Reworking a minibinder against a Nematostella C-type lectin domain

The starting design is an 87-residue minibinder that lays its first strand alongside a strand of its target, a C-type lectin domain-containing protein from Nematostella vectensis. All structures and changes in binding described here are computed predictions, with no laboratory measurement behind them.

Target sequence, possibly one domain of the protein: MGWYVARAACVSLGGDLVKISSEEENQFVRTISASGGSWIGLKRENDGFRWVADNSLISYTSWAPGEPNGSGQCVWMGFTSLTKWDDNFCDYQYGFVCELLV

Starting binder: SQSTLFIAFSAEDAAQLQKGSGKEANVLFVKVLQKSIQEYLDNAKNEREAKALRKVQRFLAELDKLVQEVGDGVDLIDVAQKLKASQ

Folding the sequences together gives this model.
């Protein structure tokens, strides 16, 4: 599922794609993520990367070495052994992580 | 503070959501939610967290029953909101 379709799925459930605000949250999201990588709710905008859930600029980061390298506008968390983020083309097919307020 | 629930969908789950009918998609989504809540329960740090998660788990069990009873084209959010209002 591409990033925009994944976001729409999360929004249809009353939430959004995950916002990761701490290393603890990042590790938990990695723990529950399936193999093959997962979209997170971070997207490149003209003034930097922003979390789509609340439109905030990033503060906590977990970029893989050499990332973001400008290859894409949508952000995913890597394969199962890595908690690191990478920018990629938004139409690539990954799993995804939603957040819901309970 | 408010709790945030993180729900992971694999690439396979995502593919099934795109292929299924509206009912099949809703059933799968509730199943993924139930799996995620169980994972949170298994890792709960204290009884307050566990109690809140069990309340969500009970809600999802009722939601599962409702999505099984409704036909295609029913919005999962609409069903969930109606269930919440009935409690």
């Amino acid at each position: 599922m591409g990033w925009y379709v994944a976001r729409a799925a999360c929004v249809s459930l009353g939430g959004d794609l995950v916002k990761i605000s701490s290393e603890e949250e990042n590790q938990f999201v990695r723990t529950i993520s399936a193999s093959g990588g997962s979209w997170i709710g971070l997207k490149r905008e003209n003034d930097g990367f922003r979390w789509v859930a609340d439109n905030s600029l990033i503060s906590y980061t977990s970029w893989a070495p050499g990332e973001p390298n400008g290859s894409g506008q949508c952000v995913w968390m890597g394969f199962t052994s890595l908690t690191k983020w990478d920018d990629n083309f938004c139409d690539y097919q990954y799993g995804f992580v939603c957040e819901l307020l309970v | 503070s408010q709790s945030t629930l993180f729900i992971a969908f694999s690439a396979e789950d995502a593919a099934q959501l795109q292929k299924g009918s509206g009912k099949e998609a809703n059933v799968l989504f509730v199943k993924v939610l139930q799996k995620s809540i169980q994972e949170y329960l298994d890792n709960a740090k204290n009884e307050r967290e566990a109690k809140a998660l069990r309340k969500v788990q009970r809600f999802l069990a009722e939601l599962d029953k409702l999505v099984q009873e409704v036909g295609d084209g029913v919005d999962l959010i609409d069903v969930a909101q109606k269930l919440k209002a009935s409690q």

Binder residues S3, L5, I7 and F9 form backbone hydrogen bonds with target V102, L100, C98 and F96. Binder F6, A8 and Y40 meet the target helix bearing F28 and I32, while binder F9, F29 and I77 gather around target L13. Each step makes one or more swaps in the reference, the best binder so far, and is judged against it.

Step 1. Does F29->L + D75->Y + L76->P weaken the interaction with the target? Result: No, the predicted interaction is essentially unaffected. Leucine at binder position 29 rests against target L13 as phenylalanine does, position 75 has no lasting contact, and position 76 still only grazes L13. Binder E39 picks up target F28 and I32 with no net benefit, and the swaps are dropped.

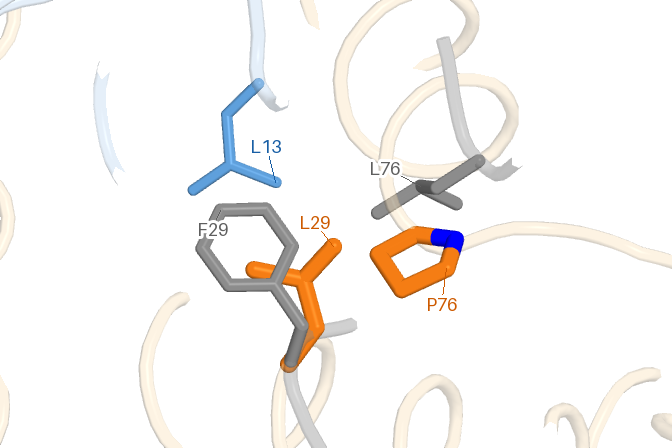
F29->L and L76->P near target L13, with old side chains in gray, new ones in orange and target residues in blue. Each close-up shows one of several predicted models, with close polar atoms joined by dashes; a bond that most other predictions lack is treated as absent in the text.

Step 2. What does A8->M + L17->Y + I77->K do to the binder's affinity? Result: It lowers predicted affinity, so the reference stands. Binder M8 reaches past target I32 to S33, A34 and V97, but Y17 loses target F96, and K77 gives up target L13 while adding a backbone hydrogen bond to S12. The lost hydrophobic contacts may matter, though no single swap can be blamed.

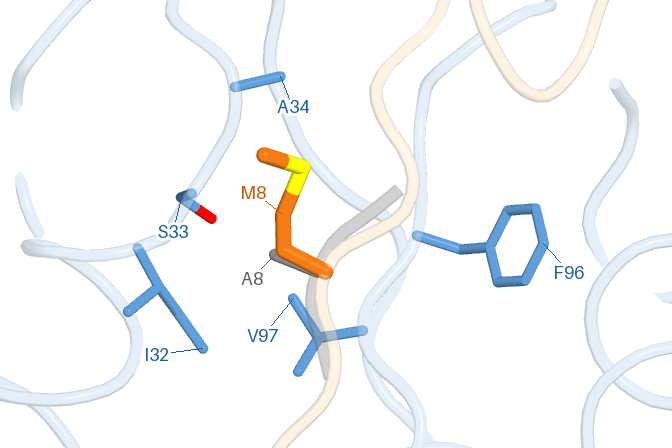
A8->M beside target I32, S33, A34, F96 and V97.

Step 3. True or false: L33->T costs the binder some of its binding. Result: True, predicted binding falls sharply, and leucine stays. Binder L33 has no stable contact with the target in the reference, yet the variant cannot be placed reliably. A small, polar, beta-branched threonine may unsettle the binder's second helix or its core.

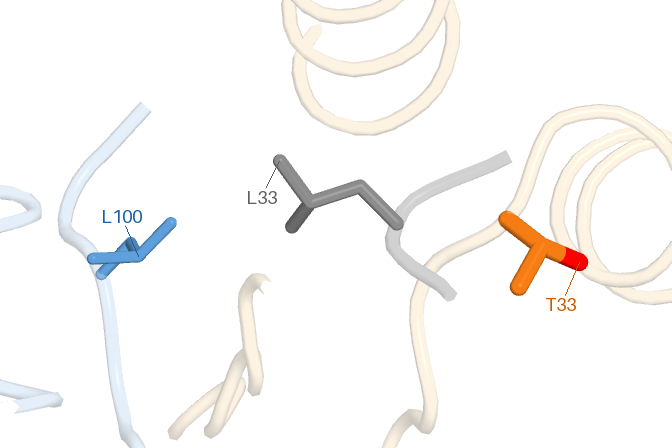
L33->T, with the variant overlaid on the reference pose near target L100.

Step 4. Does A8->I loosen the binder's hold on the target? Result: Yes, the modelled interaction weakens, and the swap is discarded. Binder A8 sits against target I32, whereas the isoleucine variant has an uncertain placement, so its contacts cannot be read. A bulky, branched side chain may fit this spot poorly.

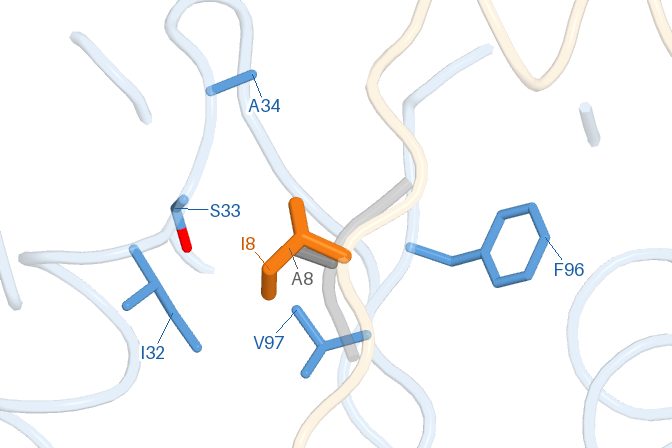
A8->I with target I32, S33, A34, F96 and V97.

Step 5. What does Q2->M do to affinity? Result: Nothing meaningful; computed affinity holds steady. Either side chain in this binder loop merely brushes target V102. Binder E39 gains target I32 while L5 slips off target V102, and the reference is unchanged.

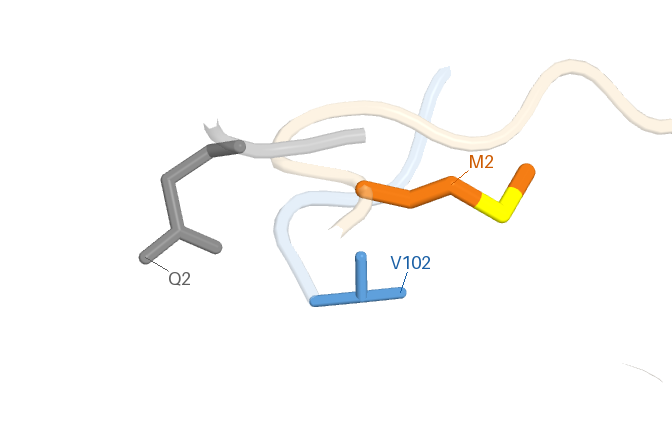
Q2->M near target V102, with the old binder overlaid on the new pose.

Step 6. True or false: A11->K sacrifices some binding. Result: False; binding is predicted to be retained. Binder A11 scarcely reaches target Y94 and G95, while the longer lysine lies against Q93 and Y94. The added contact with this target loop brings no clear gain, so the starting design remains the reference.

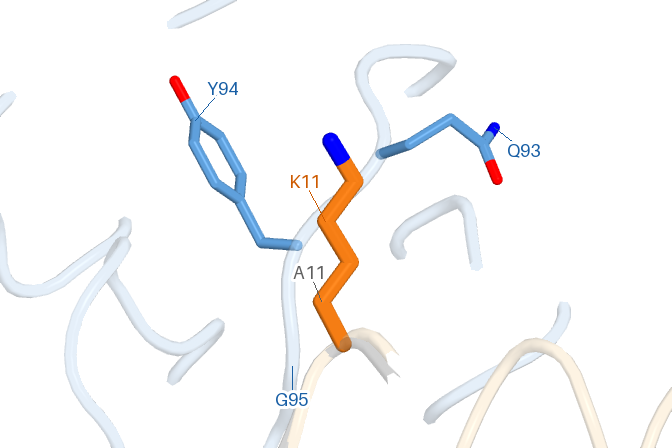
A11->K beside target Q93, Y94 and G95.

Step 7. Does F6->W + A8->D + F29->L weaken the interaction? Result: Yes, it is predicted to weaken, and the swaps are set aside. Binder W6 and L29 keep their predecessors' partners, while D8 stays on target I32, adds S33 and hydrogen-bonds to the backbone of A34. A charge beside hydrophobic I32, or the bulk of tryptophan, could outweigh that bond.

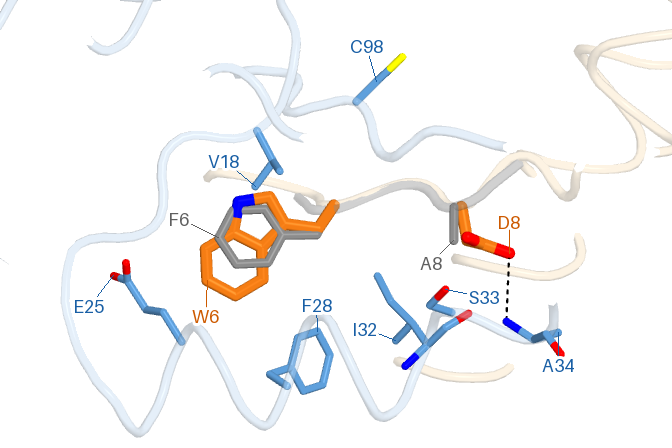
F6->W and A8->D among target V18, E25, F28, I32, S33 and A34.

Step 8. What does S3->Q + S10->T + A11->K do to affinity? Result: It raises predicted affinity, and all three swaps enter the reference. Binder Q3 keeps the backbone bond to target V102, T10 turns a glancing touch on target A34 into packing, and K11 meets target Q93 and Y94. Binder E39 also gains target I32, while I77 leaves target S12. Since lysine alone is neutral in step 6, the gain probably needs at least one of the other swaps.

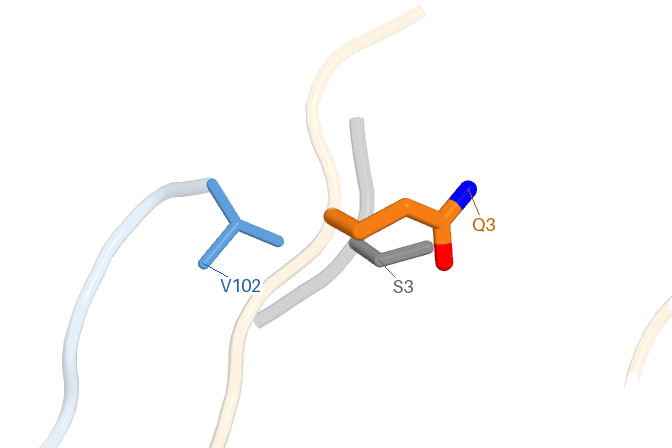
S3->Q next to target V102.

Step 9. True or false: Q3->S + T10->S + N46->D costs some binding. Result: True, modelled binding drops, and the reference holds. The backbone bond from binder position 3 survives, but S10 loses target A34, and position 46 has no regular partner before or after. This fits a useful role for threonine's extra methyl group without isolating it.

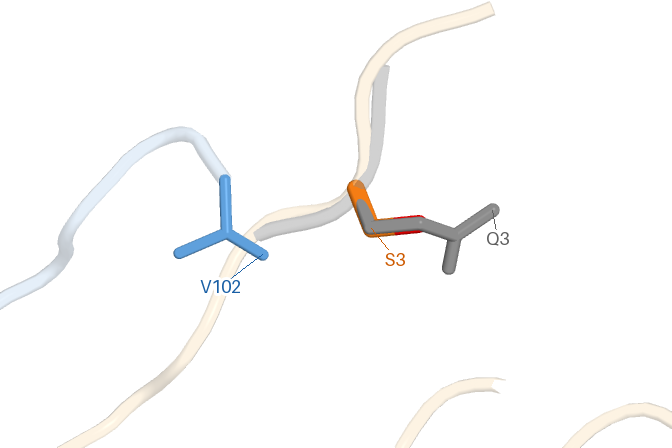
Q3->S next to target V102.

Step 10. Does F29->W weaken the interaction? Result: Yes, the computed interaction is weaker, so phenylalanine stays. Binder W29 keeps target L13 and adds A9 and F96, and binder I77 regains target S12. These additions do not explain the loss, though the larger ring may crowd its surroundings.

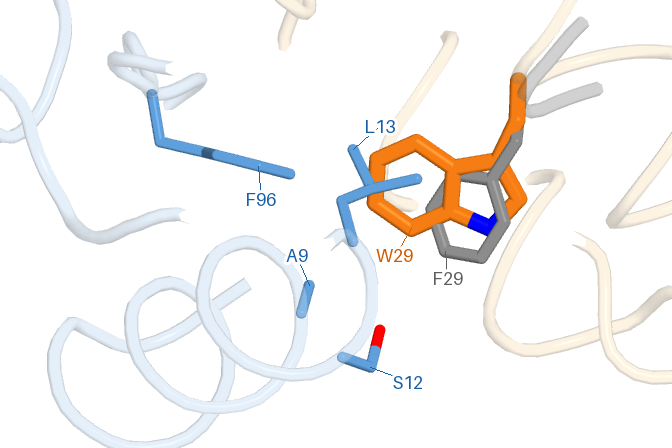
F29->W among target A9, S12, L13 and F96.

Step 11. What does K11->A + E39->A + K45->G do to affinity? Result: Predicted affinity hardly moves, and the swaps are not adopted. Binder position 11 largely lets go of target Q93 and Y94, position 39 now only skims target F28 and I32, and the salt bridge from K45 to target E24 disappears. These contacts appear dispensable in this reference.

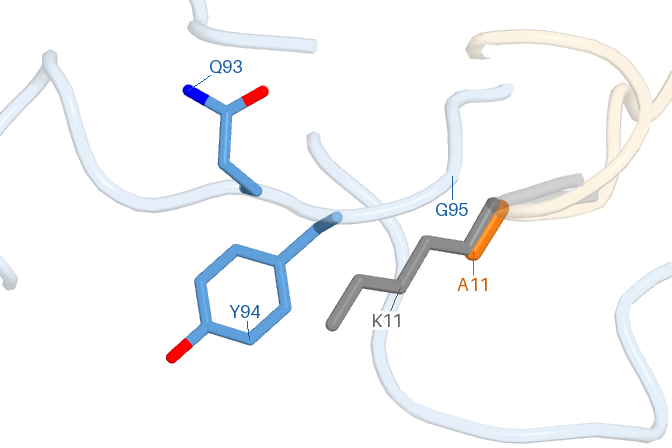
K11->A beside target Q93, Y94 and G95.

Step 12. True or false: Q3->E + F6->Y + Y40->H gives up some binding. Result: True, binding is predicted to fall, and the reference stays. Binder E3 keeps its backbone bond, Y6 adds a hydrogen bond to target E25, and H40 still touches target F28. The contacts show no obvious cause, although histidine's smaller, more polar ring may cover F28 less well.

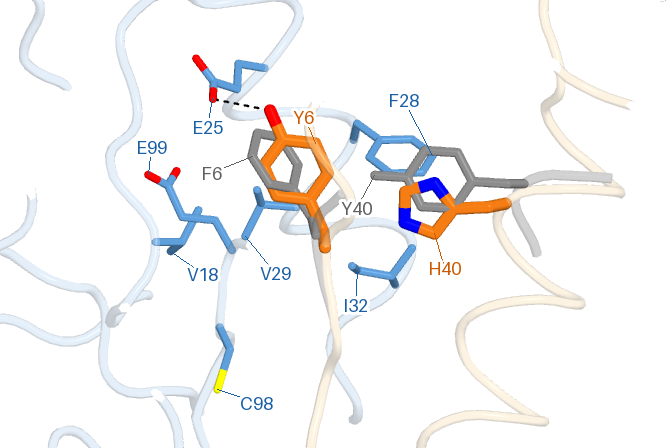
F6->Y and Y40->H with target V18, E25, F28, V29, I32 and E99.

Step 13. Does Y40->A weaken the interaction? Result: Yes, the modelled interaction weakens, so tyrosine is retained. Alanine loses the ring's contact with target F28. Binder F6 also loses target E25 and V29, and E39 loses target I32, suggesting that Y40 helps seat its neighbours against this helix.

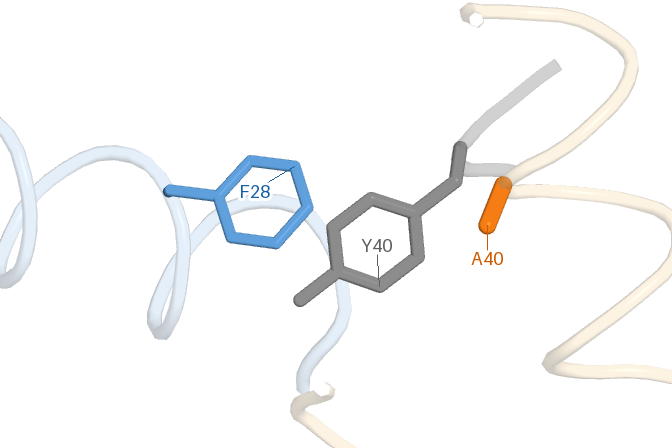
Y40->A opposite target F28.

Step 14. What does F6->Y alone do to affinity? Result: It raises computed affinity and joins the reference. Binder Y6 keeps target V18, E25, F28, V29 and E99, adds I32 and V97, and hydrogen-bonds to E25. Tyrosine seems to suit a hydrophobic patch edged by a carboxylate that can accept a bond from its hydroxyl. Among other shifts, binder F29 moves from target L13 to A9 as binder L33 takes up L13. The loss in step 12 therefore probably involves the accompanying swaps.

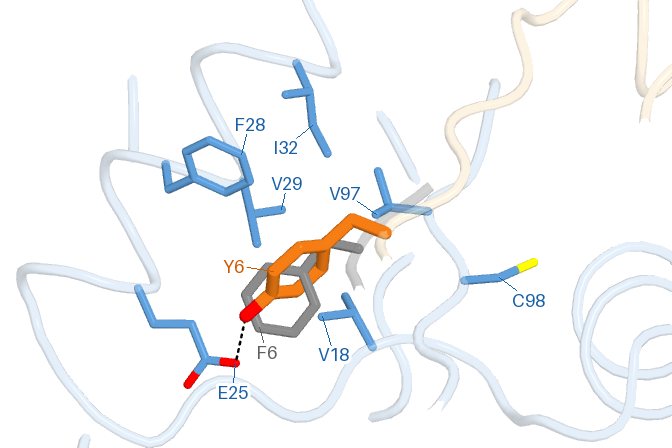
F6->Y among target V18, E25, F28, V29, I32 and V97.

Step 15. True or false: K65->A costs the binder some binding. Result: True, and the predicted loss is large, so lysine stays. Neither residue at this site in the binder's third helix holds a target contact, yet binder Q18, I37 and A52 lose target V5, L13 and V102, respectively, while other contacts form. The effect seems indirect, and the contacts do not account for its size.

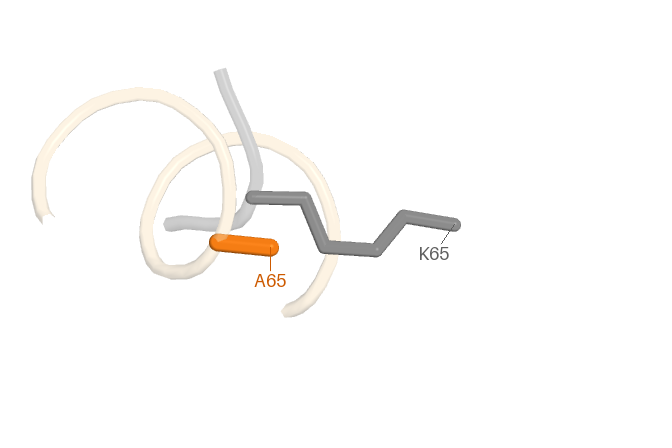
K65->A, with the old binder overlaid on the new pose and no target residue near enough to draw.

Step 16. Does F9->R weaken the interaction? Result: Yes, the predicted interaction is far weaker, and the swap is rejected. Binder F9 nestles among target L13, F96 and C98 and pairs its backbone with F96, whereas the arginine variant finds no dependable placement. A charged side chain is probably ill suited to this hydrophobic site.

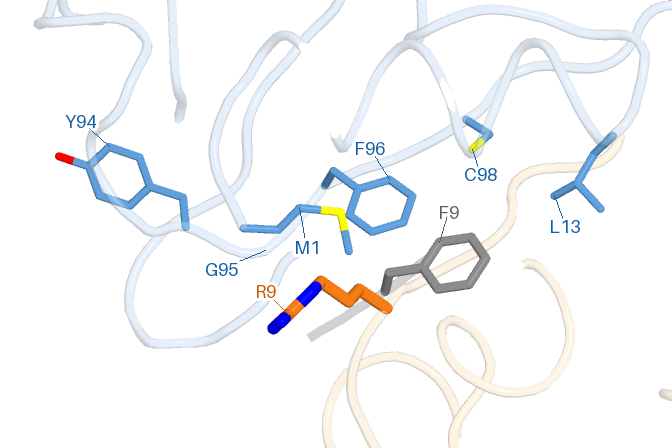
F9->R among target M1, L13, Y94, F96 and C98.

Step 17. What does Y6->F + K11->A + Q81->L do to affinity? Result: It greatly lowers expected affinity, leaving the reference in place. Binder position 6 loses its hydrogen bond to target E25 and its contact with I32 and V97, position 11 withdraws from target Q93 and mostly from Y94, and position 81 releases target V11. Undoing step 14 likely contributes, but each swap's share is unknown.

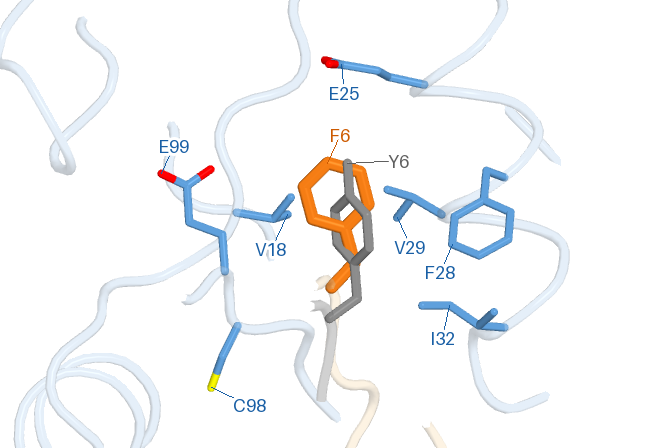
Y6->F among target V18, E25, F28, V29, I32 and E99.

Step 18. True or false: A8->P costs the binder some binding. Result: False; predicted binding rises greatly, and proline is kept. Binder P8 rests on target I32 just as alanine does. The new contacts lie elsewhere, with binder Q2 and K55 reaching target V102 and F29 reaching target V5. Proline often disrupts strands, but here the backbone pairing falls to binder I7 and F9, so its compact ring may fix a favorable shape without removing a bond to the target.

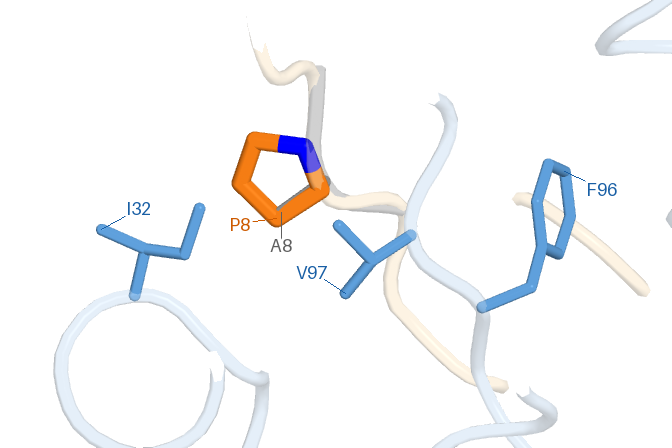
A8->P beside target I32, F96 and V97.

The best design overall carries S3->Q + F6->Y + A8->P + S10->T + A11->K. It is predicted to bind far better than the start, with a confidently modelled interface.

Final binder: SQQTLYIPFTKEDAAQLQKGSGKEANVLFVKVLQKSIQEYLDNAKNEREAKALRKVQRFLAELDKLVQEVGDGVDLIDVAQKLKASQ

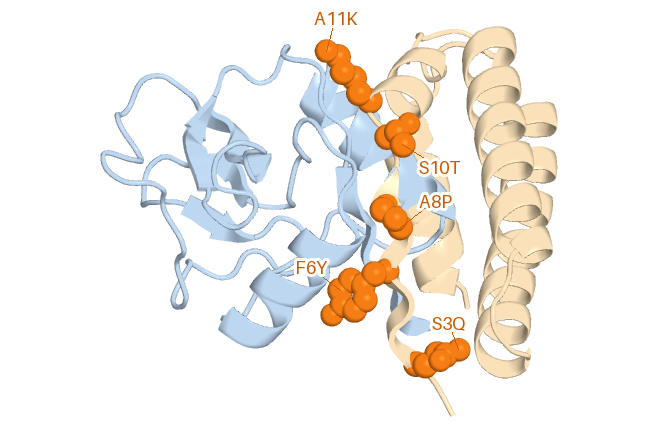
The final complex, with the target in pale blue, the binder in pale orange and side chains that differ from the start as orange spheres.

What does this target want from a binder? The predictions favor a strand whose positions 3, 5, 7 and 9 pair with the target backbone from V102 to F96. Along it they favor phenylalanine at 9 for the hydrophobic site at target L13, F96 and C98, tyrosine at 6 to combine packing with a hydrogen bond to target E25, and compact, rigid proline at 8 against target I32. Binder Q3, T10 and K11 are favored as a set, although the lysine alone adds little.

Around the strand, the predictions favor keeping binder Y40, L33 and K65, with phenylalanine at 29, where leucine also appears tolerated. In the final model, hydrophobic binder residues L33, I37, V56, F59 and L60 enclose target L13. The swaps to avoid, by prediction, are arginine at 9, isoleucine at 8, tryptophan at 29, threonine at 33 and alanine at 40 or 65. Extra contacts alone do not ensure stronger predicted binding, and a residue that makes no contact with the target is not necessarily free to change.